The starting design was a 117-residue nanobody, modelled with its CDR2, CDR3 and part of its framework against a largely helical stretch of the transposon-encoded protein TnpV from Thomasclavelia cocleata. All structures and binding effects described here were predicted by computation, and none was measured.

Target sequence: MINKDNTNNKIQFEKIGDIYYPVFNDMQPSLGFYAKKRKEYLKKYYPHQYVQLLKDKQYKKRLFILNCYCEQLYQKRKEKILKRYTTISKTQLKNISTEIQMNTLNEYVYQTKEVIFDGKDFKISE

Starting nanobody, numbered sequentially along the chain: QVQLVESGGGLVQAGGSLRLSCAASGIKVRNVAMAWYRQDPGKQRALVARIGQLGFTFYDDSVKGRFTISRDNAKNTVHLQMNSLKPEDTAVYYCNAYYIPRDKDYWGQGTQVTVSS

Predicted starting complex, target first:
Amino acid sequence: MINKDNTNNKIQFEKIGDIYYPVFNDMQPSLGFYAKKRKEYLKKYYPHQYVQLLKDKQYKKRLFILNCYCEQLYQKRKEKILKRYTTISKTQLKNISTEIQMNTLNEYVYQTKEVIFDGKDFKISE
Amino acid sequence: QVQLVESGGGLVQAGGSLRLSCAASGIKVRNVAMAWYRQDPGKQRALVARIGQLGFTFYDDSVKGRFTISRDNAKNTVHLQMNSLKPEDTAVYYCNAYYIPRDKDYWGQGTQVTVSS
Repeated sequence: MINKDNTNNKIQFEKIGDIYYPVFNDMQPSLGFYAKKRKEYLKKYYPHQYVQLLKDKQYKKRLFILNCYCEQLYQKRKEKILKRYTTISKTQLKNISTEIQMNTLNEYVYQTKEVIFDGKDFKISE
Repeated sequence: QVQLVESGGGLVQAGGSLRLSCAASGIKVRNVAMAWYRQDPGKQRALVARIGQLGFTFYDDSVKGRFTISRDNAKNTVHLQMNSLKPEDTAVYYCNAYYIPRDKDYWGQGTQVTVSS
């Protein structure tokens, strides 16, 4: 539930397809984990591509949507994998979570091609 | 095409040891989660040991301290060292590869392990 009492950056969520993503308003929310990693990756390894993306007015929105997709995918994968175990310790849970996070990073974040949400699914750009 | 081929099963006395091997082709064992499952008649396959692509291991409580899973990326193989075997360890053991991005399992044909009293 959104807490409205003590925040300057209220985020409303919108469902597009099966993805809940935050709706930009006059406030600029901070980027999530996957969006920050995507920016860091492009800045370090593909700086010419990164500079061109900074000129794109929709880039921050695309990063934000990418982050929401990756977070939801991470949770879905985590839920599914945990069904394979009868019991799991907190340490084992952390280890599996890290593994799922790395898979999600490699799939959608550590990519040379841009991953674009077309309103229904993410597509890898040409 | 992905193929997993198990070997190393057989008959052994209680207290003995076996080393199961799983040779993979069509995938790289370093890129997937590899596991050993066991199956008893009329039951679903149960996870025994798992090694993730980052090297983290899991063991069912019934085998902790007795079984060790390992991976050889150069030979593209996975092993299950089974020590201090008990009659209740008797089962068909299956090698499994799980590819998280596609939610895809690959299975071997299984190898019988029989532990006599």

In CDR2, R50 formed a salt bridge with target E99 and a hydrogen bond to target Y85, while Q53 hydrogen-bonded to target N103. Binder L54, F56 and F58 covered target Y85, Q92, N95, T98 and E99 between them. In CDR3, Y98, I100 and P101 lay along target R77, I81, R84 and N103, and D103 and D105 paired with target K80 and R84 respectively. From the framework, L47 rested on target Y85 and Y37 hydrogen-bonded to target R84. This design was the first reference, and each round was compared with the reference of the time.

Round 1 tried Y98F+Y99D+I100L+K104T in CDR3, which was predicted to be detrimental to binding. Binder F98 and L100 kept their predecessors' contacts, L100 also reached the target's own I100, and positions 99 and 104 stayed clear of the target. However, hydrogen bonds from binder Y37 to target R84 and from the P101 backbone to target R77 disappeared. No single substitution could be blamed, and the set was dropped.

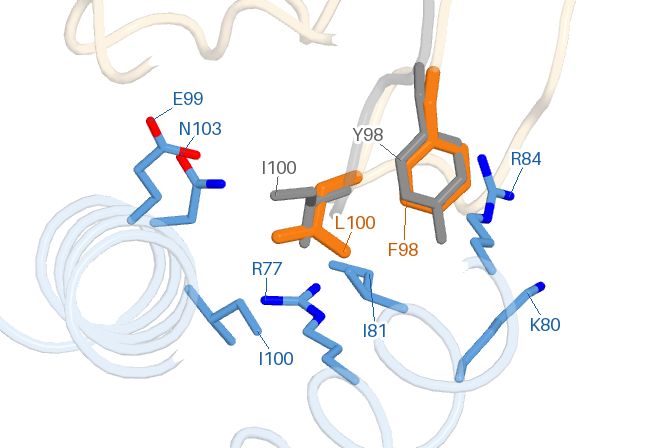
I100L and Y98F near target R77, I81, R84 and N103, with old side chains in gray, new ones in orange and target residues in blue. These views use one predicted model apiece and draw its polar contacts as dashes; the text goes by what most predictions agree on, which may be fewer bonds.

Round 2 made Y98F alone, and the modelled interaction was undermined. The ring still lay against target I81 and R84, but binder Y37 again lost its bond to R84. The tyrosine hydroxyl may suit the polar surroundings of that arginine, although it had no hydrogen bond of its own to the target. Y98 stayed.

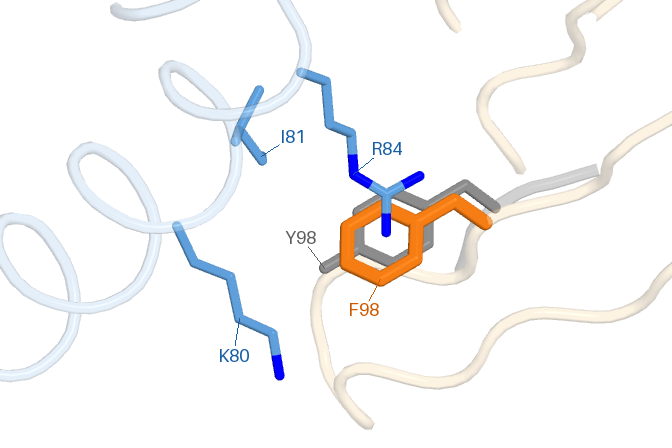
Y98F beside target K80, I81 and R84.

In round 3, the F58I form of the binder was predicted to grip the target more tightly. This CDR2 position kept target Q92 and traded Y85 for I96. Binder R50 also reached target I96, the I100 residues of the two chains met, and binder N96 replaced Y37 as a hydrogen-bond partner of target R84. An aliphatic side chain probably fitted here more easily than a rigid ring. F58I became the reference.

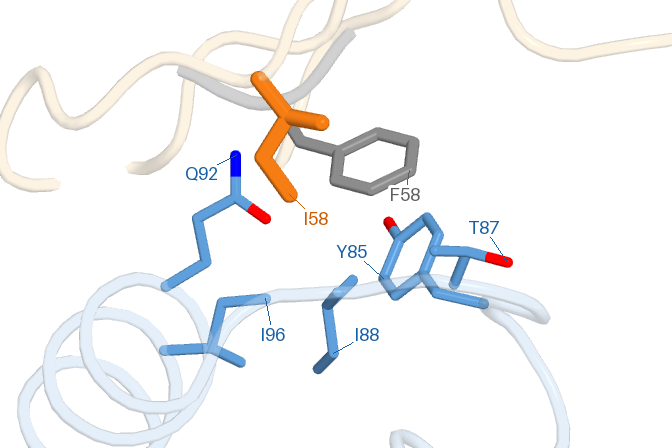
F58I among target Y85, I88, Q92 and I96.

Round 4 combined K28A+Q53T+P101S, with a neutral effect on predicted binding. Binder position 28, in CDR1, did not engage the target. The shorter T53 lost the hydrogen bond to target N103, and S101 exchanged proline's backbone bond to target R77 for a hydrogen bond to E107. The backbones of binder L54 and F56 gained bonds to target E99. Gains and losses may have cancelled, and the reference stood.

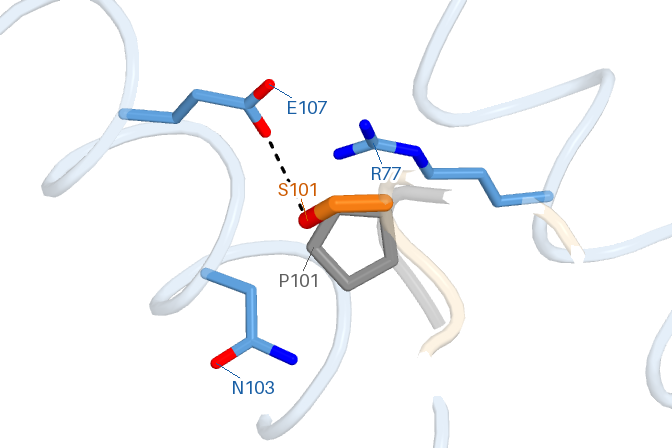
P101S near target R77, N103 and E107.

Round 5 introduced F56Y+T57D+N96A+D105S, which severely undermined the predicted interaction. The variant could not be placed reliably on the target, so its contacts were unknown. In the reference, binder F56 had covered target N95 and E99, T57 had been free, and N96 and D105 had both held target R84. Removing those partners of the arginine was a plausible cause, though not an isolated one. The set was discarded.

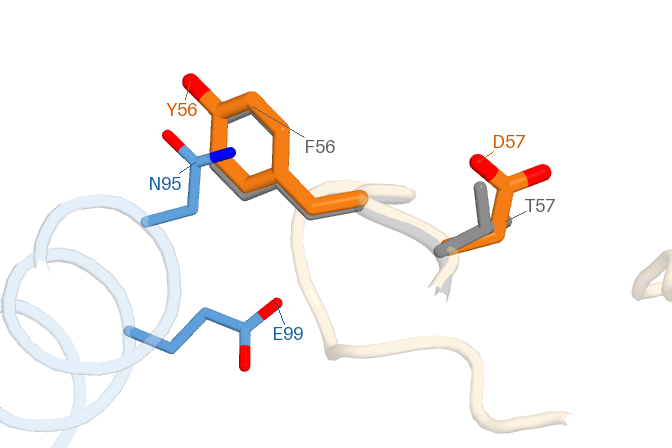
F56Y and T57D near target N95 and E99, with the variant laid onto the earlier design's pose.

In round 6, the K104I form was expected to grip the target just as tightly. Neither lysine nor isoleucine made lasting contact from this CDR3 position, which would explain why losing the charge mattered so little. K104 was retained.

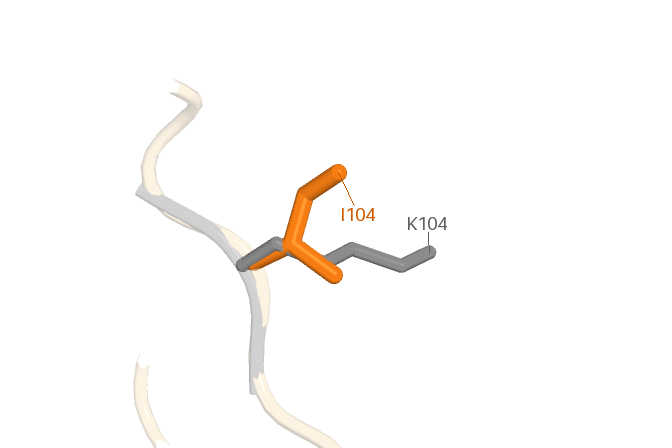
K104I, with no target residue close enough to be drawn.

Round 7 tested A33V+Q53T+P101S+R102K, and the set was predicted to be beneficial. In CDR1, V33 now brushed target Y85. Binder T53 gave up the bond to target N103, but S101 hydrogen-bonded to both N103 and E107, a polar pair suited to a hydroxyl. Binder L54 extended to target M102, while position 102 of the binder remained out of contact. Since Q53T and P101S had appeared in the neutral round 4, the gain may have needed A33V or R102K, but neither was tested alone. All four entered the reference.

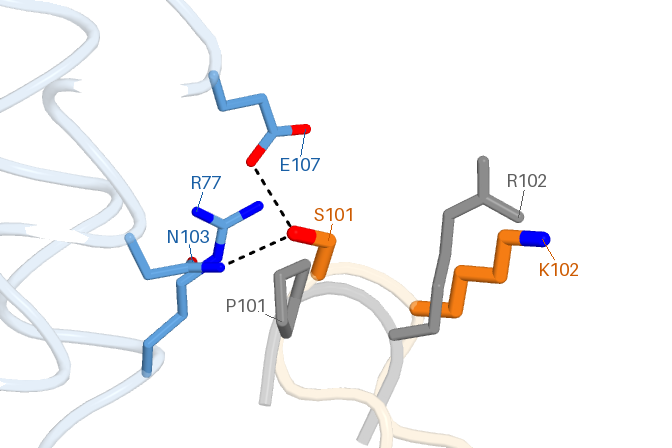
P101S and R102K near target R77, N103 and E107.

Round 8 made F56Q, which weakened the computed interaction. Glutamine kept the binder's contact with target N95 but not with E99, and binder S101 lost its bonds to target N103 and E107. New hydrogen bonds from binder T53 to E99 did not compensate. The broad phenyl ring probably covered this part of the helix better than a narrow polar side chain, and it was kept.

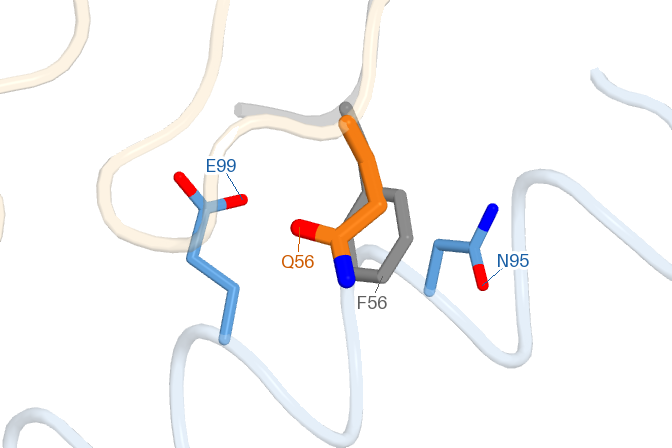
F56Q beside target N95 and E99.

In round 9, the G55S+F56Y+I58H+I100K form was predicted to grip the target far less tightly. No dependable binding geometry emerged. The set added a side chain at binder G55, close to target E99, and made three hydrophobic contact residues more polar. Lysine at binder position 100 would have brought a positive charge near target R77 and the nonpolar I81, a likely mismatch. F56Y had also featured in round 5, but was never separated from its companions. Nothing was carried forward.

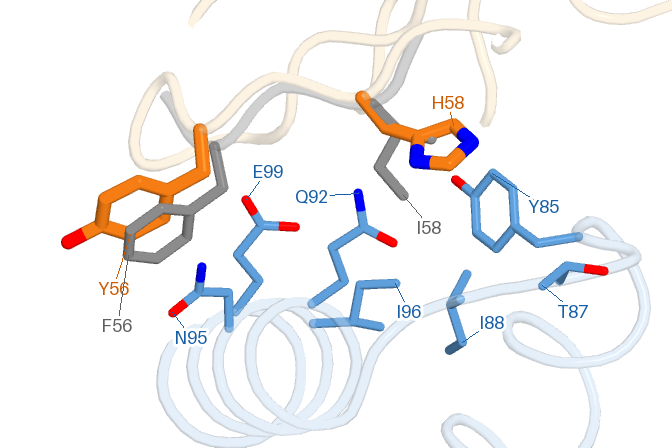
F56Y and I58H near target Y85, Q92, N95, I96 and E99, with the variant laid onto the earlier design's pose.

Round 10 tried D105R, which was strongly detrimental to predicted binding. Binder D105 had formed a salt bridge with target R84, and after the charge reversal the model found no convincing placement. Setting one arginine against another presumably replaced attraction with repulsion, besides adding bulk. The aspartate stayed.

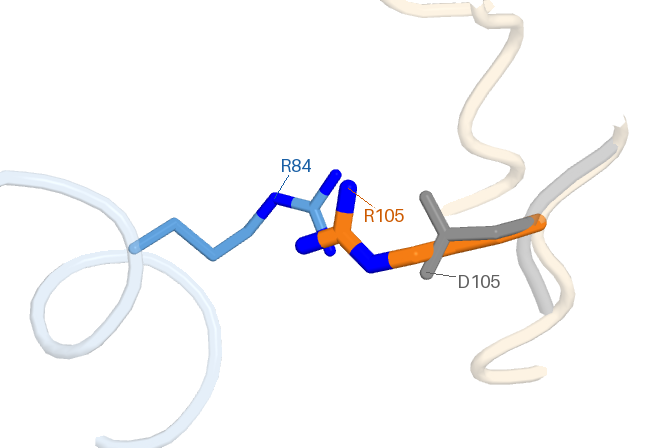
D105R beside target R84, with the variant laid onto the earlier design's pose.

With R50V in round 11, the modelled interaction was badly undermined. Valine still touched target Y85 but could supply neither the hydrogen bond to it nor the salt bridge to E99. Binder L54, I58 and I100 also lost contacts, and new bonds from T53 to target E99 did not rescue the design. The arginine's reach and charge appeared to anchor CDR2, and it remained in the reference.

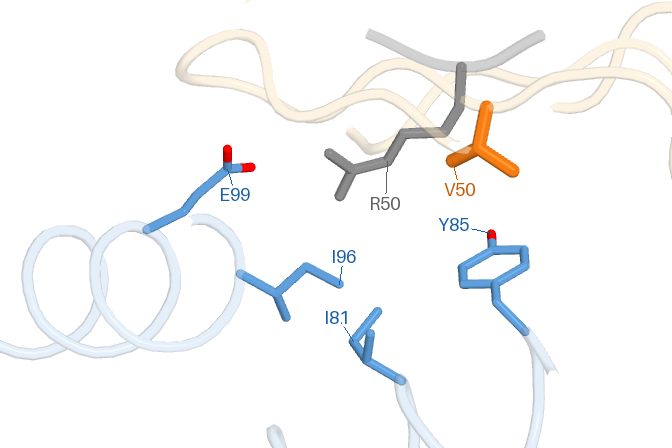
R50V among target I81, Y85, I96 and E99.

In round 12, the D103N form was predicted to hold the target about as tightly as the reference. Asparagine lost the salt bridge to target K80 but still lay against that lysine. This charge pair apparently contributed little, perhaps because water competed for it. D103 was left in place.

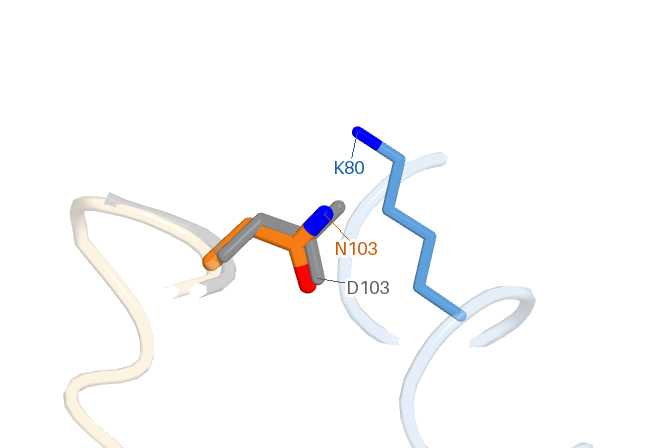
D103N beside target K80.

Round 13 made T53I, which was neutral for computed binding. Binder T53 had only grazed target E99, whereas isoleucine settled against E99 and N103. Extra nonpolar contact with these polar residues seemed to offer no net benefit, so the reference kept threonine.

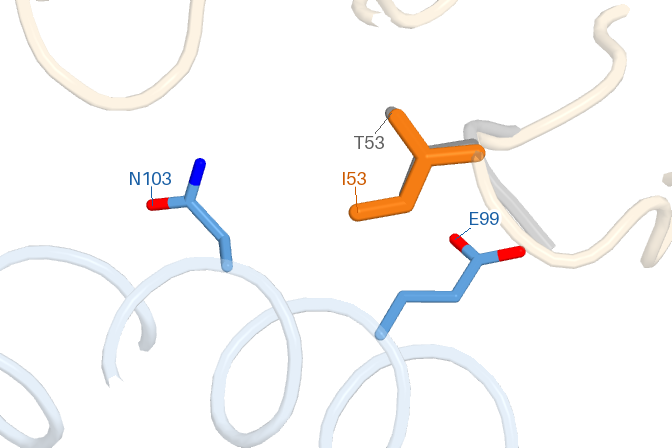
T53I near target E99 and N103.

Round 14 introduced I58Y, and the predicted interaction was weakened. Tyrosine preserved the binder's contacts with target Y85 and Q92 but lost I96. Together with round 3, this suggested that an aromatic ring was a poorer fit here than an aliphatic side chain. It was not adopted.

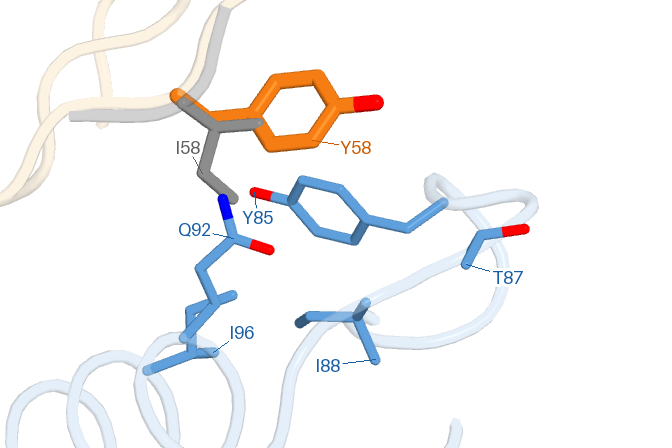
I58Y among target Y85, I88, Q92 and I96.

In round 15, the T53Q+I58F+I100L+S101P form was expected to grip the target much less tightly. Three of these substitutions restored starting residues. Binder Q53 regained its bond to target N103, but P101 lacked serine's bonds to N103 and E107, and F58 kept only target Q92, losing Y85 and I96. Binder L100 held the old contacts and added target I100. The losses at positions 58 and 101 were plausible contributors, though their shares were unresolved. The reference stood.

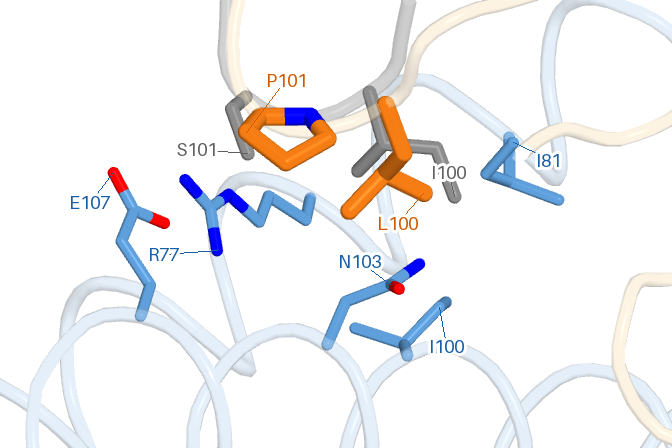
I100L and S101P near target R77, I81, N103 and E107.

Round 16 combined F56L+Y98F+D103E, which was detrimental to modelled binding. Binder L56 touched target N95 but not E99, as glutamine had. F98 kept the same neighbours, E103 preserved the salt bridge to target K80, and binder I100 slipped away from target R77. Y98F had been unfavorable alone, so the decline could not be pinned on the other substitutions. The set was dropped.

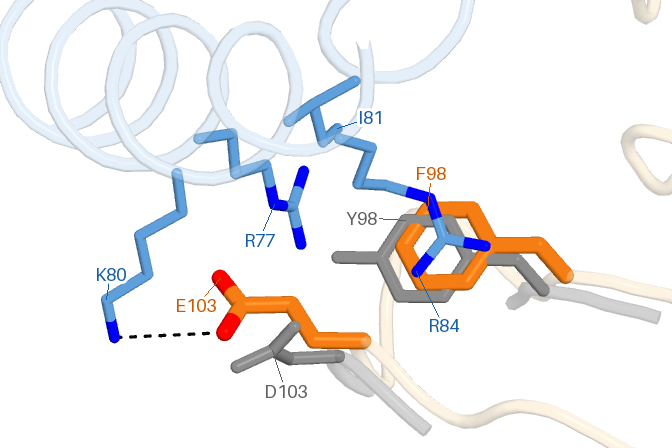
Y98F and D103E near target R77, K80, I81 and R84.

Round 17 tested K28A+I58M+Y99S, and the predicted interaction was reinforced. Binder positions 28 and 99 had no lasting target contact before or after. M58 lay against target Y85 and Q92 but lost I96, so the contacts did not explain the gain, and touching I96 was evidently not essential. Flexible methionine may have fitted better, or the other substitutions may have acted through loop shape. All three were carried forward.

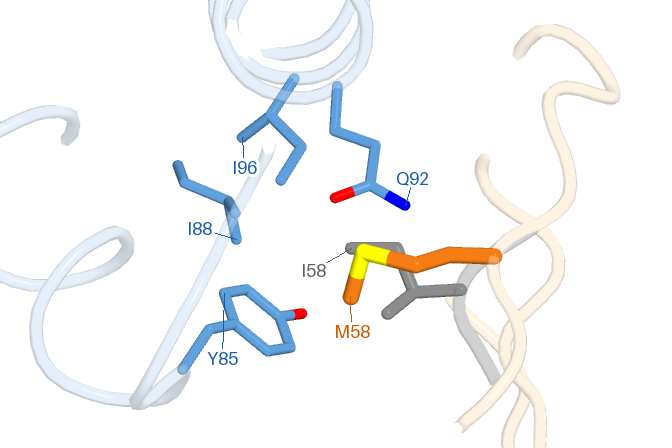
I58M among target Y85, I88, Q92 and I96.

This last reference was the best design overall, carrying K28A+A33V+Q53T+F58M+Y99S+P101S+R102K relative to the start. Its predicted binding was far better than the starting design's, and its interface was modelled with confidence.

Final nanobody: QVQLVESGGGLVQAGGSLRLSCAASGIAVRNVVMAWYRQDPGKQRALVARIGTLGFTMYDDSVKGRFTISRDNAKNTVHLQMNSLKPEDTAVYYCNAYSISKDKDYWGQGTQVTVSS

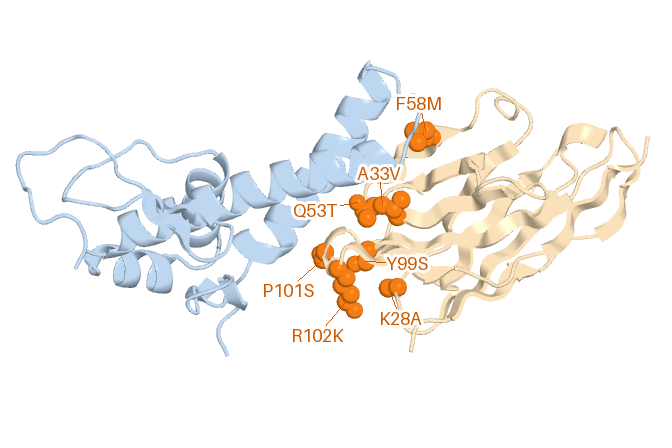
The whole final complex, with the target in pale blue, the binder in pale orange and side chains that differ from the start as orange spheres.

Taken together, the predictions favored a binder with complementary charges at either side of the site: R50 engaging target E99 and Y85, and D105 facing target R84. Around them, they favored phenylalanine at binder position 56 over target N95 and E99, an aliphatic isoleucine or methionine at 58 against target Y85 and Q92, and tyrosine at 98 against target I81 and R84. The best design also had I100 along target R77, I81 and N103, and S101 hydrogen-bonding to target N103 and E107, although neither position was varied alone. Binder L47 and L54 added nonpolar cover and were never tested, while positions 53, 103 and 104 tolerated the single substitutions tried. The changes the predictions argued against were shortening R50 to a nonpolar residue, placing a positive charge opposite target R84, removing the ring at 56 or the hydroxyl at 98, and putting an aromatic side chain at 58.